The target is chorismate--pyruvate lyase from Betaproteobacteria: MVNDVLWRAAPPALPDSMLDCLTEPASLSLRLQAGGRRFAVSVLSQGEDRVQADEAEALGLPEGQPMYARHVLLTLDDMPVVYARSAARPDCPAWLPVLRRGSRSLGLTLFGELPELDREPLRYGWLADGHPLAAAAARVQPAAGYPARRCRFLLGGSPLLLTELFLPALEDFL

The starting binder is a nanobody (VHH): DVQLQESGGGLVQAGGSLRLSCAASGSLLSFHYVGWWRQAPGKEREFVARISKGGSILLADSVKGRFTISIDSAENTLALQMNRLKPEDTAVYYCFAYLGAEYWGQGTQVTVSS

The site centres on the target's helical residues Leu30, Arg31, Ala34 and Gly35, and the loop that follows at Gly36 and Arg37. The nanobody meets the helix with His32 and Tyr33 of CDR1, Arg50 of CDR2, and Phe96, Tyr98 and Glu102 of CDR3. Its framework Phe47 and CDR2 Leu58 cover the loop. Numbering is sequential along each chain and follows no antibody scheme.

Every structure here is predicted, and every binding outcome is computed from those structures rather than measured. All substitutions are in the nanobody.

## Variant 1: Lysine and proline in CDR2

Q: What do p.Ser52Lys and p.Leu58Pro do to the starting design?

A: Predicted affinity decreases sharply, and no reliable complex emerges. Ser52 has no steady contact to lose, while Leu58 rests on target Gly36 and Arg37. Lysine may crowd the interface, or proline may distort the backbone.

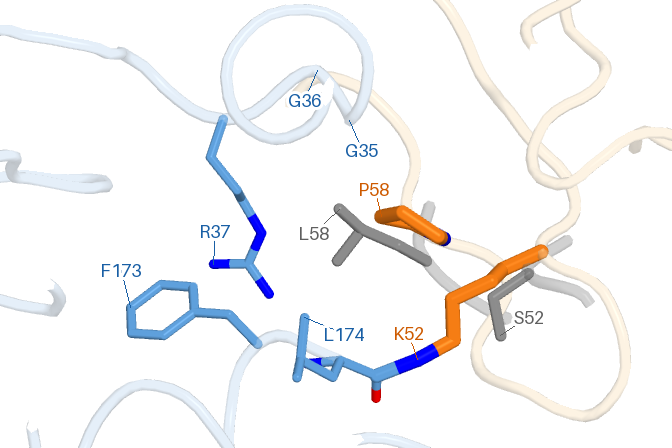
Close-up of p.Ser52Lys and p.Leu58Pro, with old side chains gray, new ones orange, and target Gly35, Gly36, Arg37, Phe173 and Leu174 blue. Only one of the repeated predictions is pictured each time, with dashes for its possible hydrogen bonds; a bond that most other predictions lack is treated as absent in the text.

## Variant 2: An acid and an aromatic

Q: How does p.Leu58Glu fare alongside p.Ala101Trp in CDR3?

A: This variant is expected to be a weaker binder. Glu58 trades leucine's packing for a salt bridge with target Arg37, and Trp101 leans on target Leu30, which alanine only grazes. Nanobody Trp37 and Arg50 gain packing too, so the contacts do not readily explain the decline.

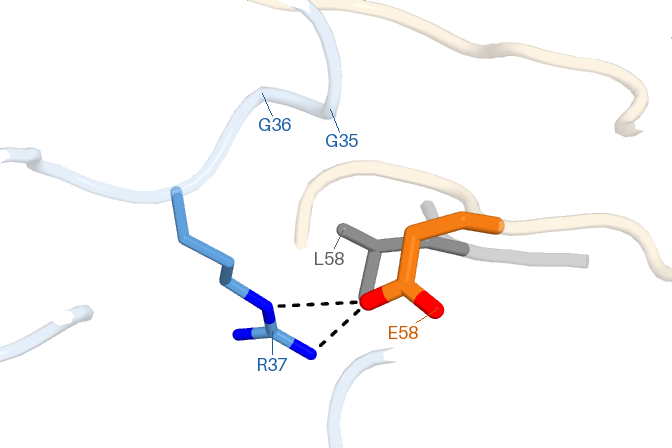
Here p.Leu58Glu appears beside target Gly35, Gly36 and Arg37.

## Variant 3: Tyrosine in CDR1

Q: What follows from p.His32Tyr alone?

A: Predicted affinity is essentially unchanged, and the substitution is not kept. Tyrosine still lies against target Arg31 but loses histidine's hydrogen bonds to target Asp20 and Arg31, suggesting that those bonds add little.

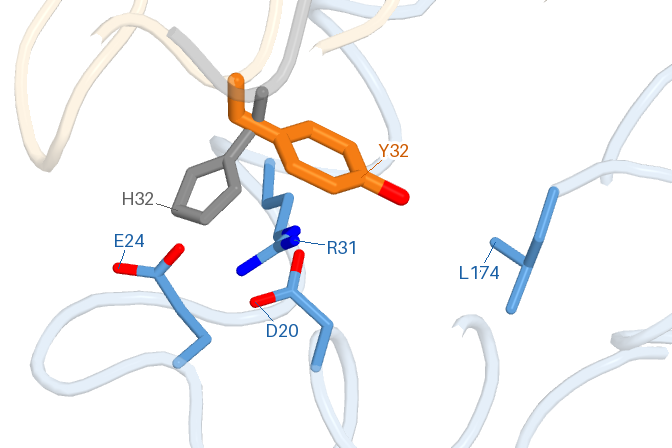
Target Asp20, Glu24, Arg31 and Leu174 are drawn with p.His32Tyr.

## Variant 4: The CDR3 glycine

Q: What is the effect of p.Gly100Asn?

A: It is predicted to diminish binding greatly. Gly100 skims target Glu24, Ala26 and Leu30, and with asparagine the nanobody cannot be placed with confidence. The loop probably needs glycine's small size or backbone freedom.

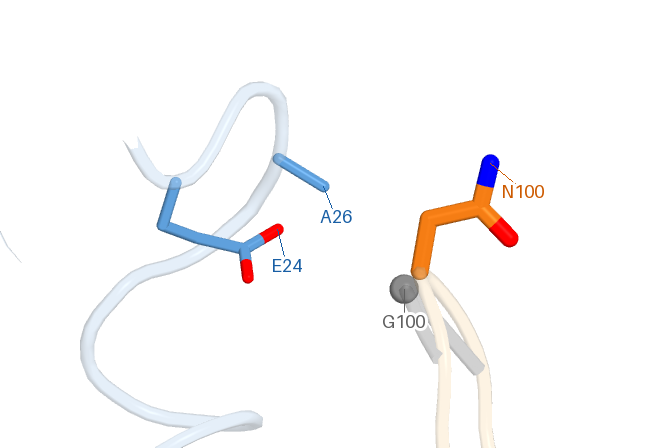
This view shows p.Gly100Asn near target Glu24 and Ala26.

## Variant 5: The CDR2 arginine

Q: How does the design respond to p.Arg50Ile?

A: The predicted effect is strongly negative, leaving the binding arrangement uncertain. Arg50 hydrogen-bonds to the backbone of target Gly35. Isoleucine's side chain cannot do that, a plausible cause of the drop.

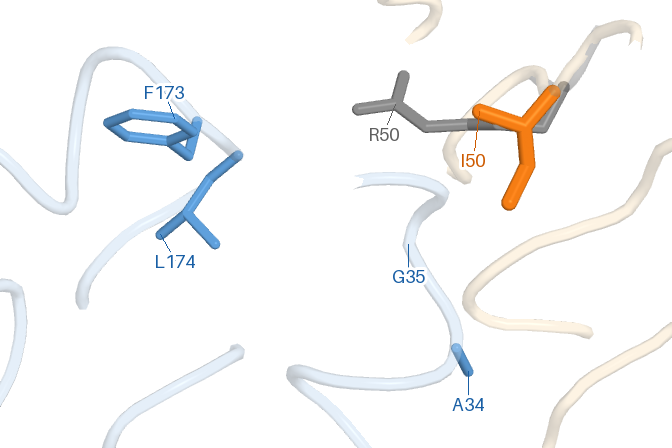
The p.Arg50Ile variant is overlaid on the earlier pose, beside target Ala34, Gly35, Phe173 and Leu174.

## Variant 6: Small residues in CDR2

Q: What about p.Arg50Ser with p.Leu58Gly?

A: The pair is expected to reduce affinity. Serine preserves the bond to target Gly35, perhaps why it fares less badly than isoleucine, but Gly58 only brushes target Arg37. Nanobody Tyr33 and Ser52 gain hydrogen bonds to the target backbone at Phe173 and Leu174, while Tyr98 and Glu102 lose their packing against target Leu30.

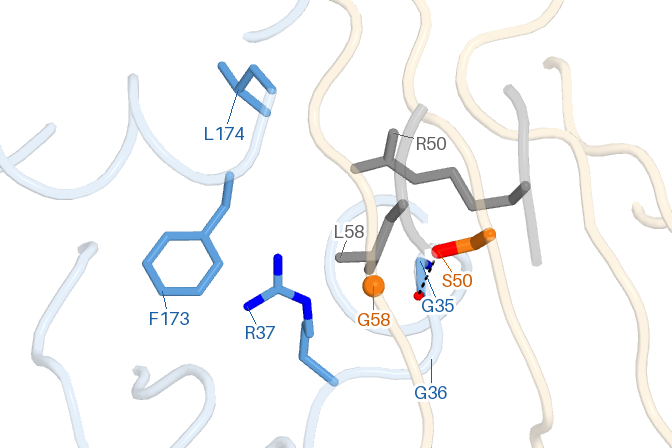
Both p.Arg50Ser and p.Leu58Gly appear with target Gly35, Gly36, Arg37, Phe173 and Leu174.

## Variant 7: A ring at position 52

Q: What does p.Ser52Phe do by itself?

A: It is expected to give a much weaker binder, with no dependable placement on the target. Although Ser52 makes no lasting contact, both variants with a large residue here fare badly, which suggests that space is tight.

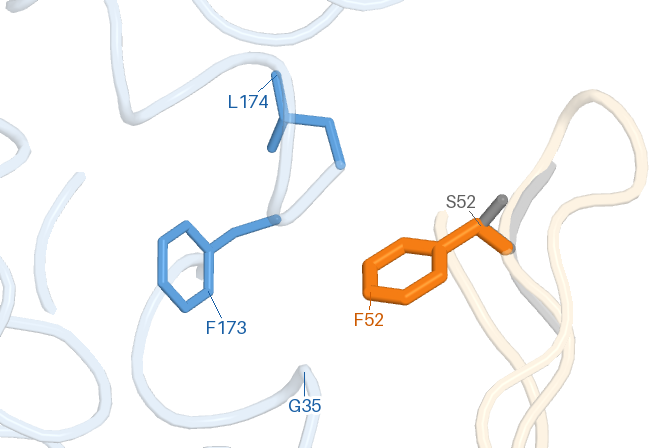
Set onto the earlier pose, p.Ser52Phe is shown near target Gly35, Phe173 and Leu174.

## Variant 8: Acid to amide

Q: What happens with p.Glu102Gln in CDR3?

A: Predicted affinity increases, making this the best design so far. Glutamine sits against target Leu30 as glutamate does, and nanobody Tyr98 gains packing and a hydrogen bond with target Glu24. A neutral side chain is probably easier to bury beside leucine than a charged one.

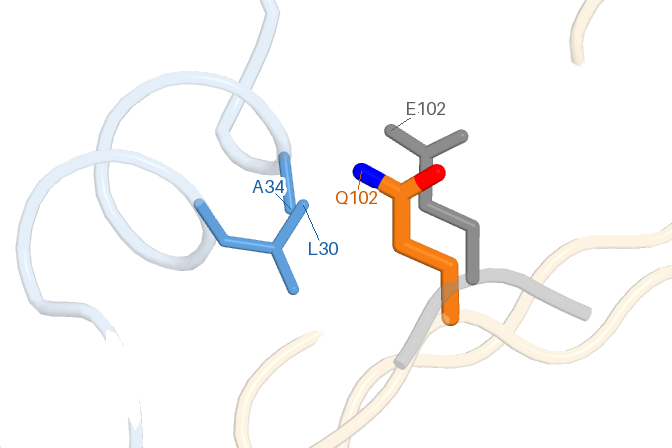
Target Leu30 and Ala34 accompany p.Glu102Gln.

## Variant 9: Aspartate and tyrosine

Q: With Gln102 carried forward, what do p.His32Asp and p.Leu58Tyr do?

A: They are predicted to boost binding, and both join the best design so far. Asp32 turns a hydrogen bond with target Arg31 into a salt bridge, despite lying near the target's acidic Asp20 and Glu24. Tyr58 keeps leucine's packing with target Arg37 but not Gly36. Either substitution could account for the gain.

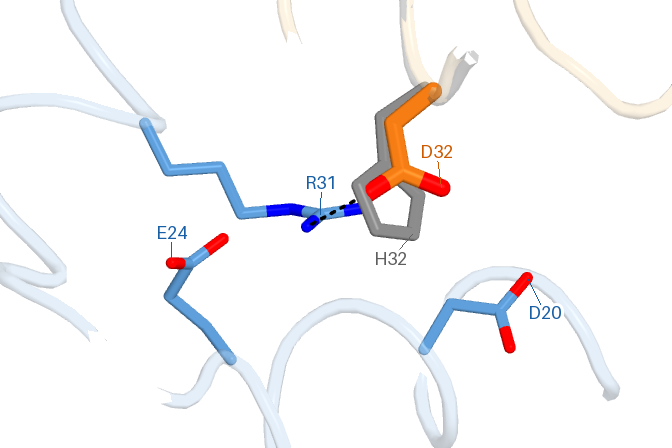
The p.His32Asp substitution is pictured with target Asp20, Glu24 and Arg31.

## Variant 10: Glutamine and arginine

Q: How do p.Asp32Gln and p.Tyr58Arg compare at those same positions?

A: The predicted effect is negative. Gln32 offers target Arg31 a hydrogen bond in place of the salt bridge, and Arg58 presses a positive charge against target Arg37. Poorer charge matching seems to outweigh a new bond from nanobody Gln102 to the backbone of target Leu30.

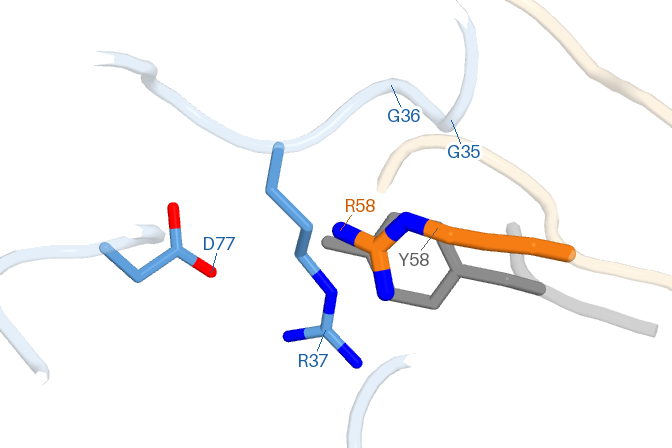
Here p.Tyr58Arg is drawn with target Gly35, Gly36, Arg37 and Asp77.

## Variant 11: The two tyrosines

Q: What comes of p.Tyr58Trp plus p.Tyr98Gln?

A: They are expected to reduce affinity severely, and no convincing complex is modelled. Tyr58 touches target Arg37, while Tyr98 spans target Glu24, Leu30, Arg31 and Ala34. Losing that broad aromatic contact is the likelier cause, though it is not isolated.

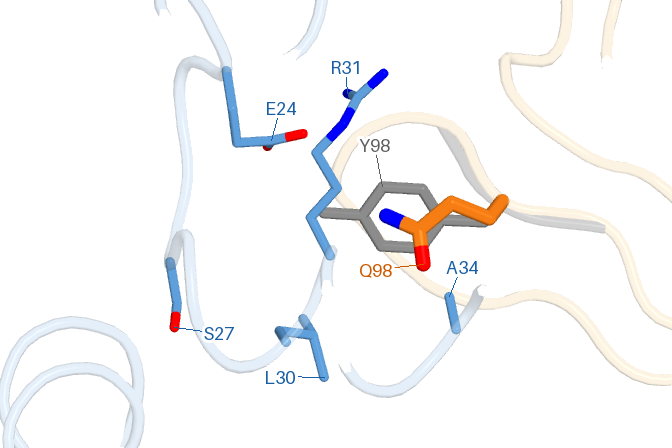
An overlay on the earlier pose shows p.Tyr98Gln with target Glu24, Ser27, Leu30, Arg31 and Ala34.

## Variant 12: A CDR3 pair

Q: Where do p.Phe96Leu and p.Gly100Glu lead?

A: Predicted affinity decreases steeply, with no trustworthy pose to inspect. Leucine replaces a ring that rests on target Ala34, and glutamate brings bulk and negative charge near target Glu24. Variant 4 suggests that losing the glycine could be enough.

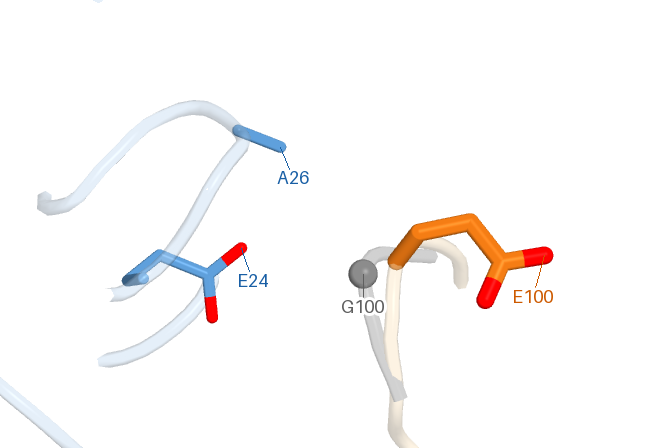
Placed on the earlier pose, p.Gly100Glu appears beside target Glu24 and Ala26.

## Variant 13: Aspartate and leucine

Q: How does the design fare with p.Tyr58Asp and p.Tyr98Leu?

A: It is expected to be a far weaker binder, and its position on the target is unresolved. Aspartate could in principle pair with target Arg37, but both rings are gone, and leucine cannot reproduce Tyr98's hydrogen bond to target Glu24.

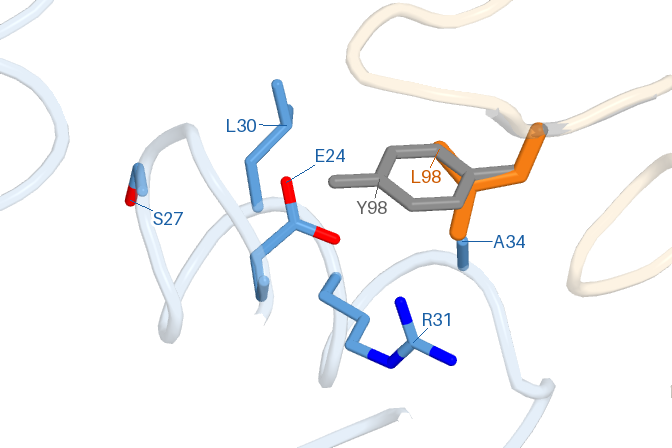
Target Glu24, Ser27, Leu30, Arg31 and Ala34 frame p.Tyr98Leu, superimposed on the earlier pose.

## Variant 14: Rings in two loops

Q: What about p.Lys53Tyr in CDR2 together with p.Gly100Tyr?

A: The pair is predicted to diminish binding markedly, yielding no clear docking arrangement. Lys53 only grazes target Asp20. Its role is unresolved, but a bulky tyrosine at 100 again fits the idea that CDR3 needs glycine there.

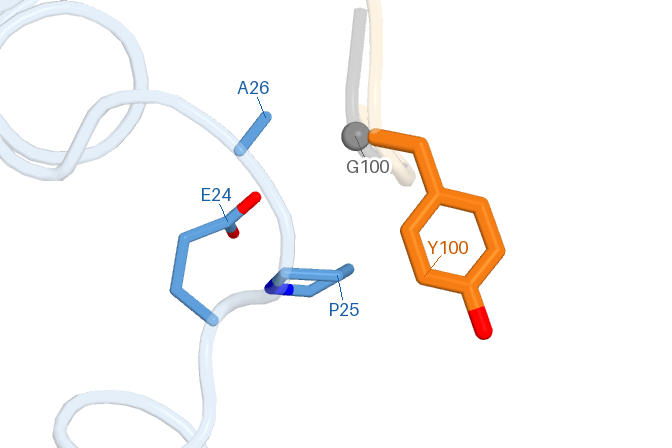
Mapped onto the earlier pose, p.Gly100Tyr is shown with target Glu24, Pro25 and Ala26.

## Variant 15: Isoleucine and methionine

Q: What results from p.Leu28Ile in CDR1 and p.Gln102Met?

A: They are expected to enhance affinity, and both enter the best design so far. Neither residue at 28 contacts the target steadily, whereas Met102 reaches target Ala34 as well as Leu30. Nanobody Phe96 loses its contact with that alanine, and Ser56 gains a hydrogen bond to the backbone of target Leu174. Methionine plausibly suits the nonpolar patch, though its contribution is not isolated.

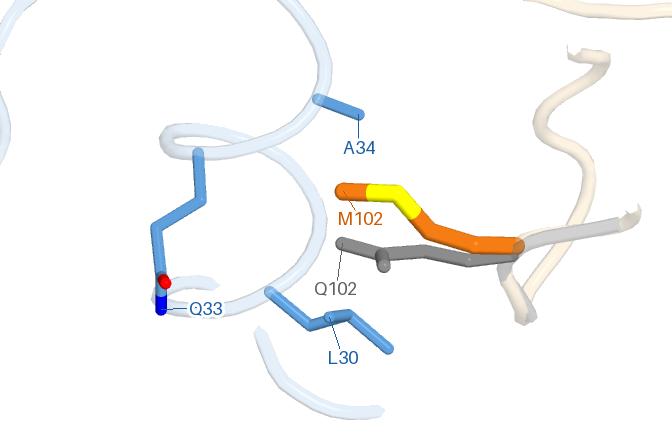
This close-up shows p.Gln102Met with target Leu30, Gln33 and Ala34.

## Variant 16: Methionine and leucine

Q: On that background, what do p.Arg50Met and p.Tyr98Leu do?

A: The predicted effect is heavily negative, and no reliable complex forms in the model. Arg50 by now bonds to the backbone of target Gly35 and Phe173, and Tyr98 to target Glu24. Neither replacement can supply those hydrogen bonds, so both may contribute.

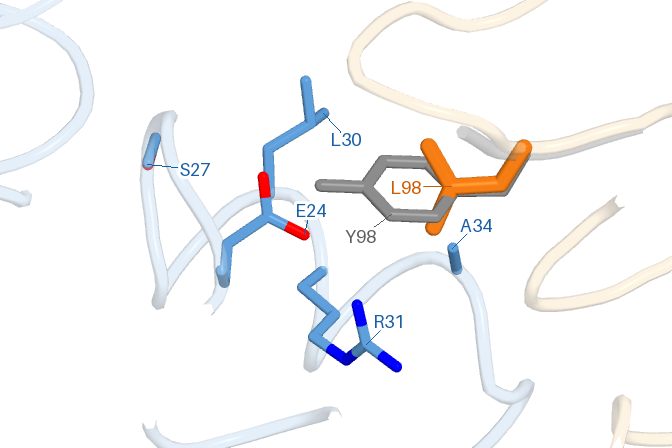
Laid over the earlier pose, p.Tyr98Leu appears among target Glu24, Ser27, Leu30, Arg31 and Ala34.

## What this target wants

The overall best is variant 15: DVQLQESGGGLVQAGGSLRLSCAASGSILSFDYVGWWRQAPGKEREFVARISKGGSIYLADSVKGRFTISIDSAENTLALQMNRLKPEDTAVYYCFAYLGAMYWGQGTQVTVSS

It carries p.Leu28Ile, p.His32Asp, p.Leu58Tyr and p.Glu102Met. Its interface is modelled with confidence, and it is expected to be a much stronger binder than the starting design.

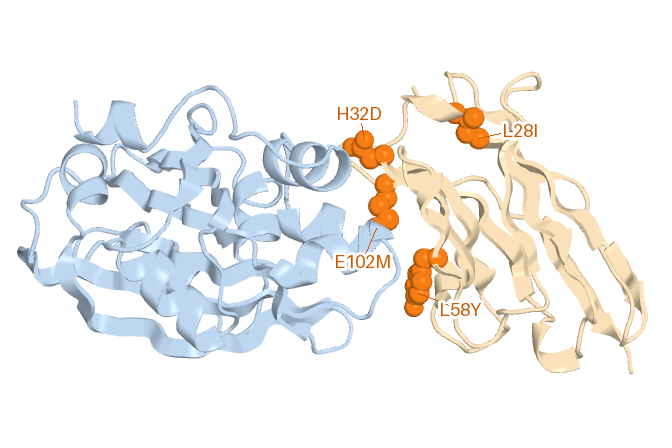
The final complex shows the target in pale blue, the nanobody in pale orange, and side chains that differ from the start as orange spheres.

The predictions favor keeping three nanobody residues: Tyr98 lying across the target helix and bonding to Glu24, Arg50 donating hydrogen bonds to the target backbone, and Gly100 where CDR3 passes close to the surface. Nanobody Tyr33 and Phe47 cover target Ala34 through Gly36, though no variant tests them.

Around that core, they favor an uncharged residue at 102, with methionine reaching target Leu30 and Ala34. They also favor, as a pair, an acid at 32 facing target Arg31 and tyrosine at 58 against target Arg37.

They disfavor bulk at 52, replacing the glycine at 100, and nonpolar side chains at 50. On the evidence of paired substitutions only, they also argue against removing the tyrosine at 98 or placing a charge of either sign at 58.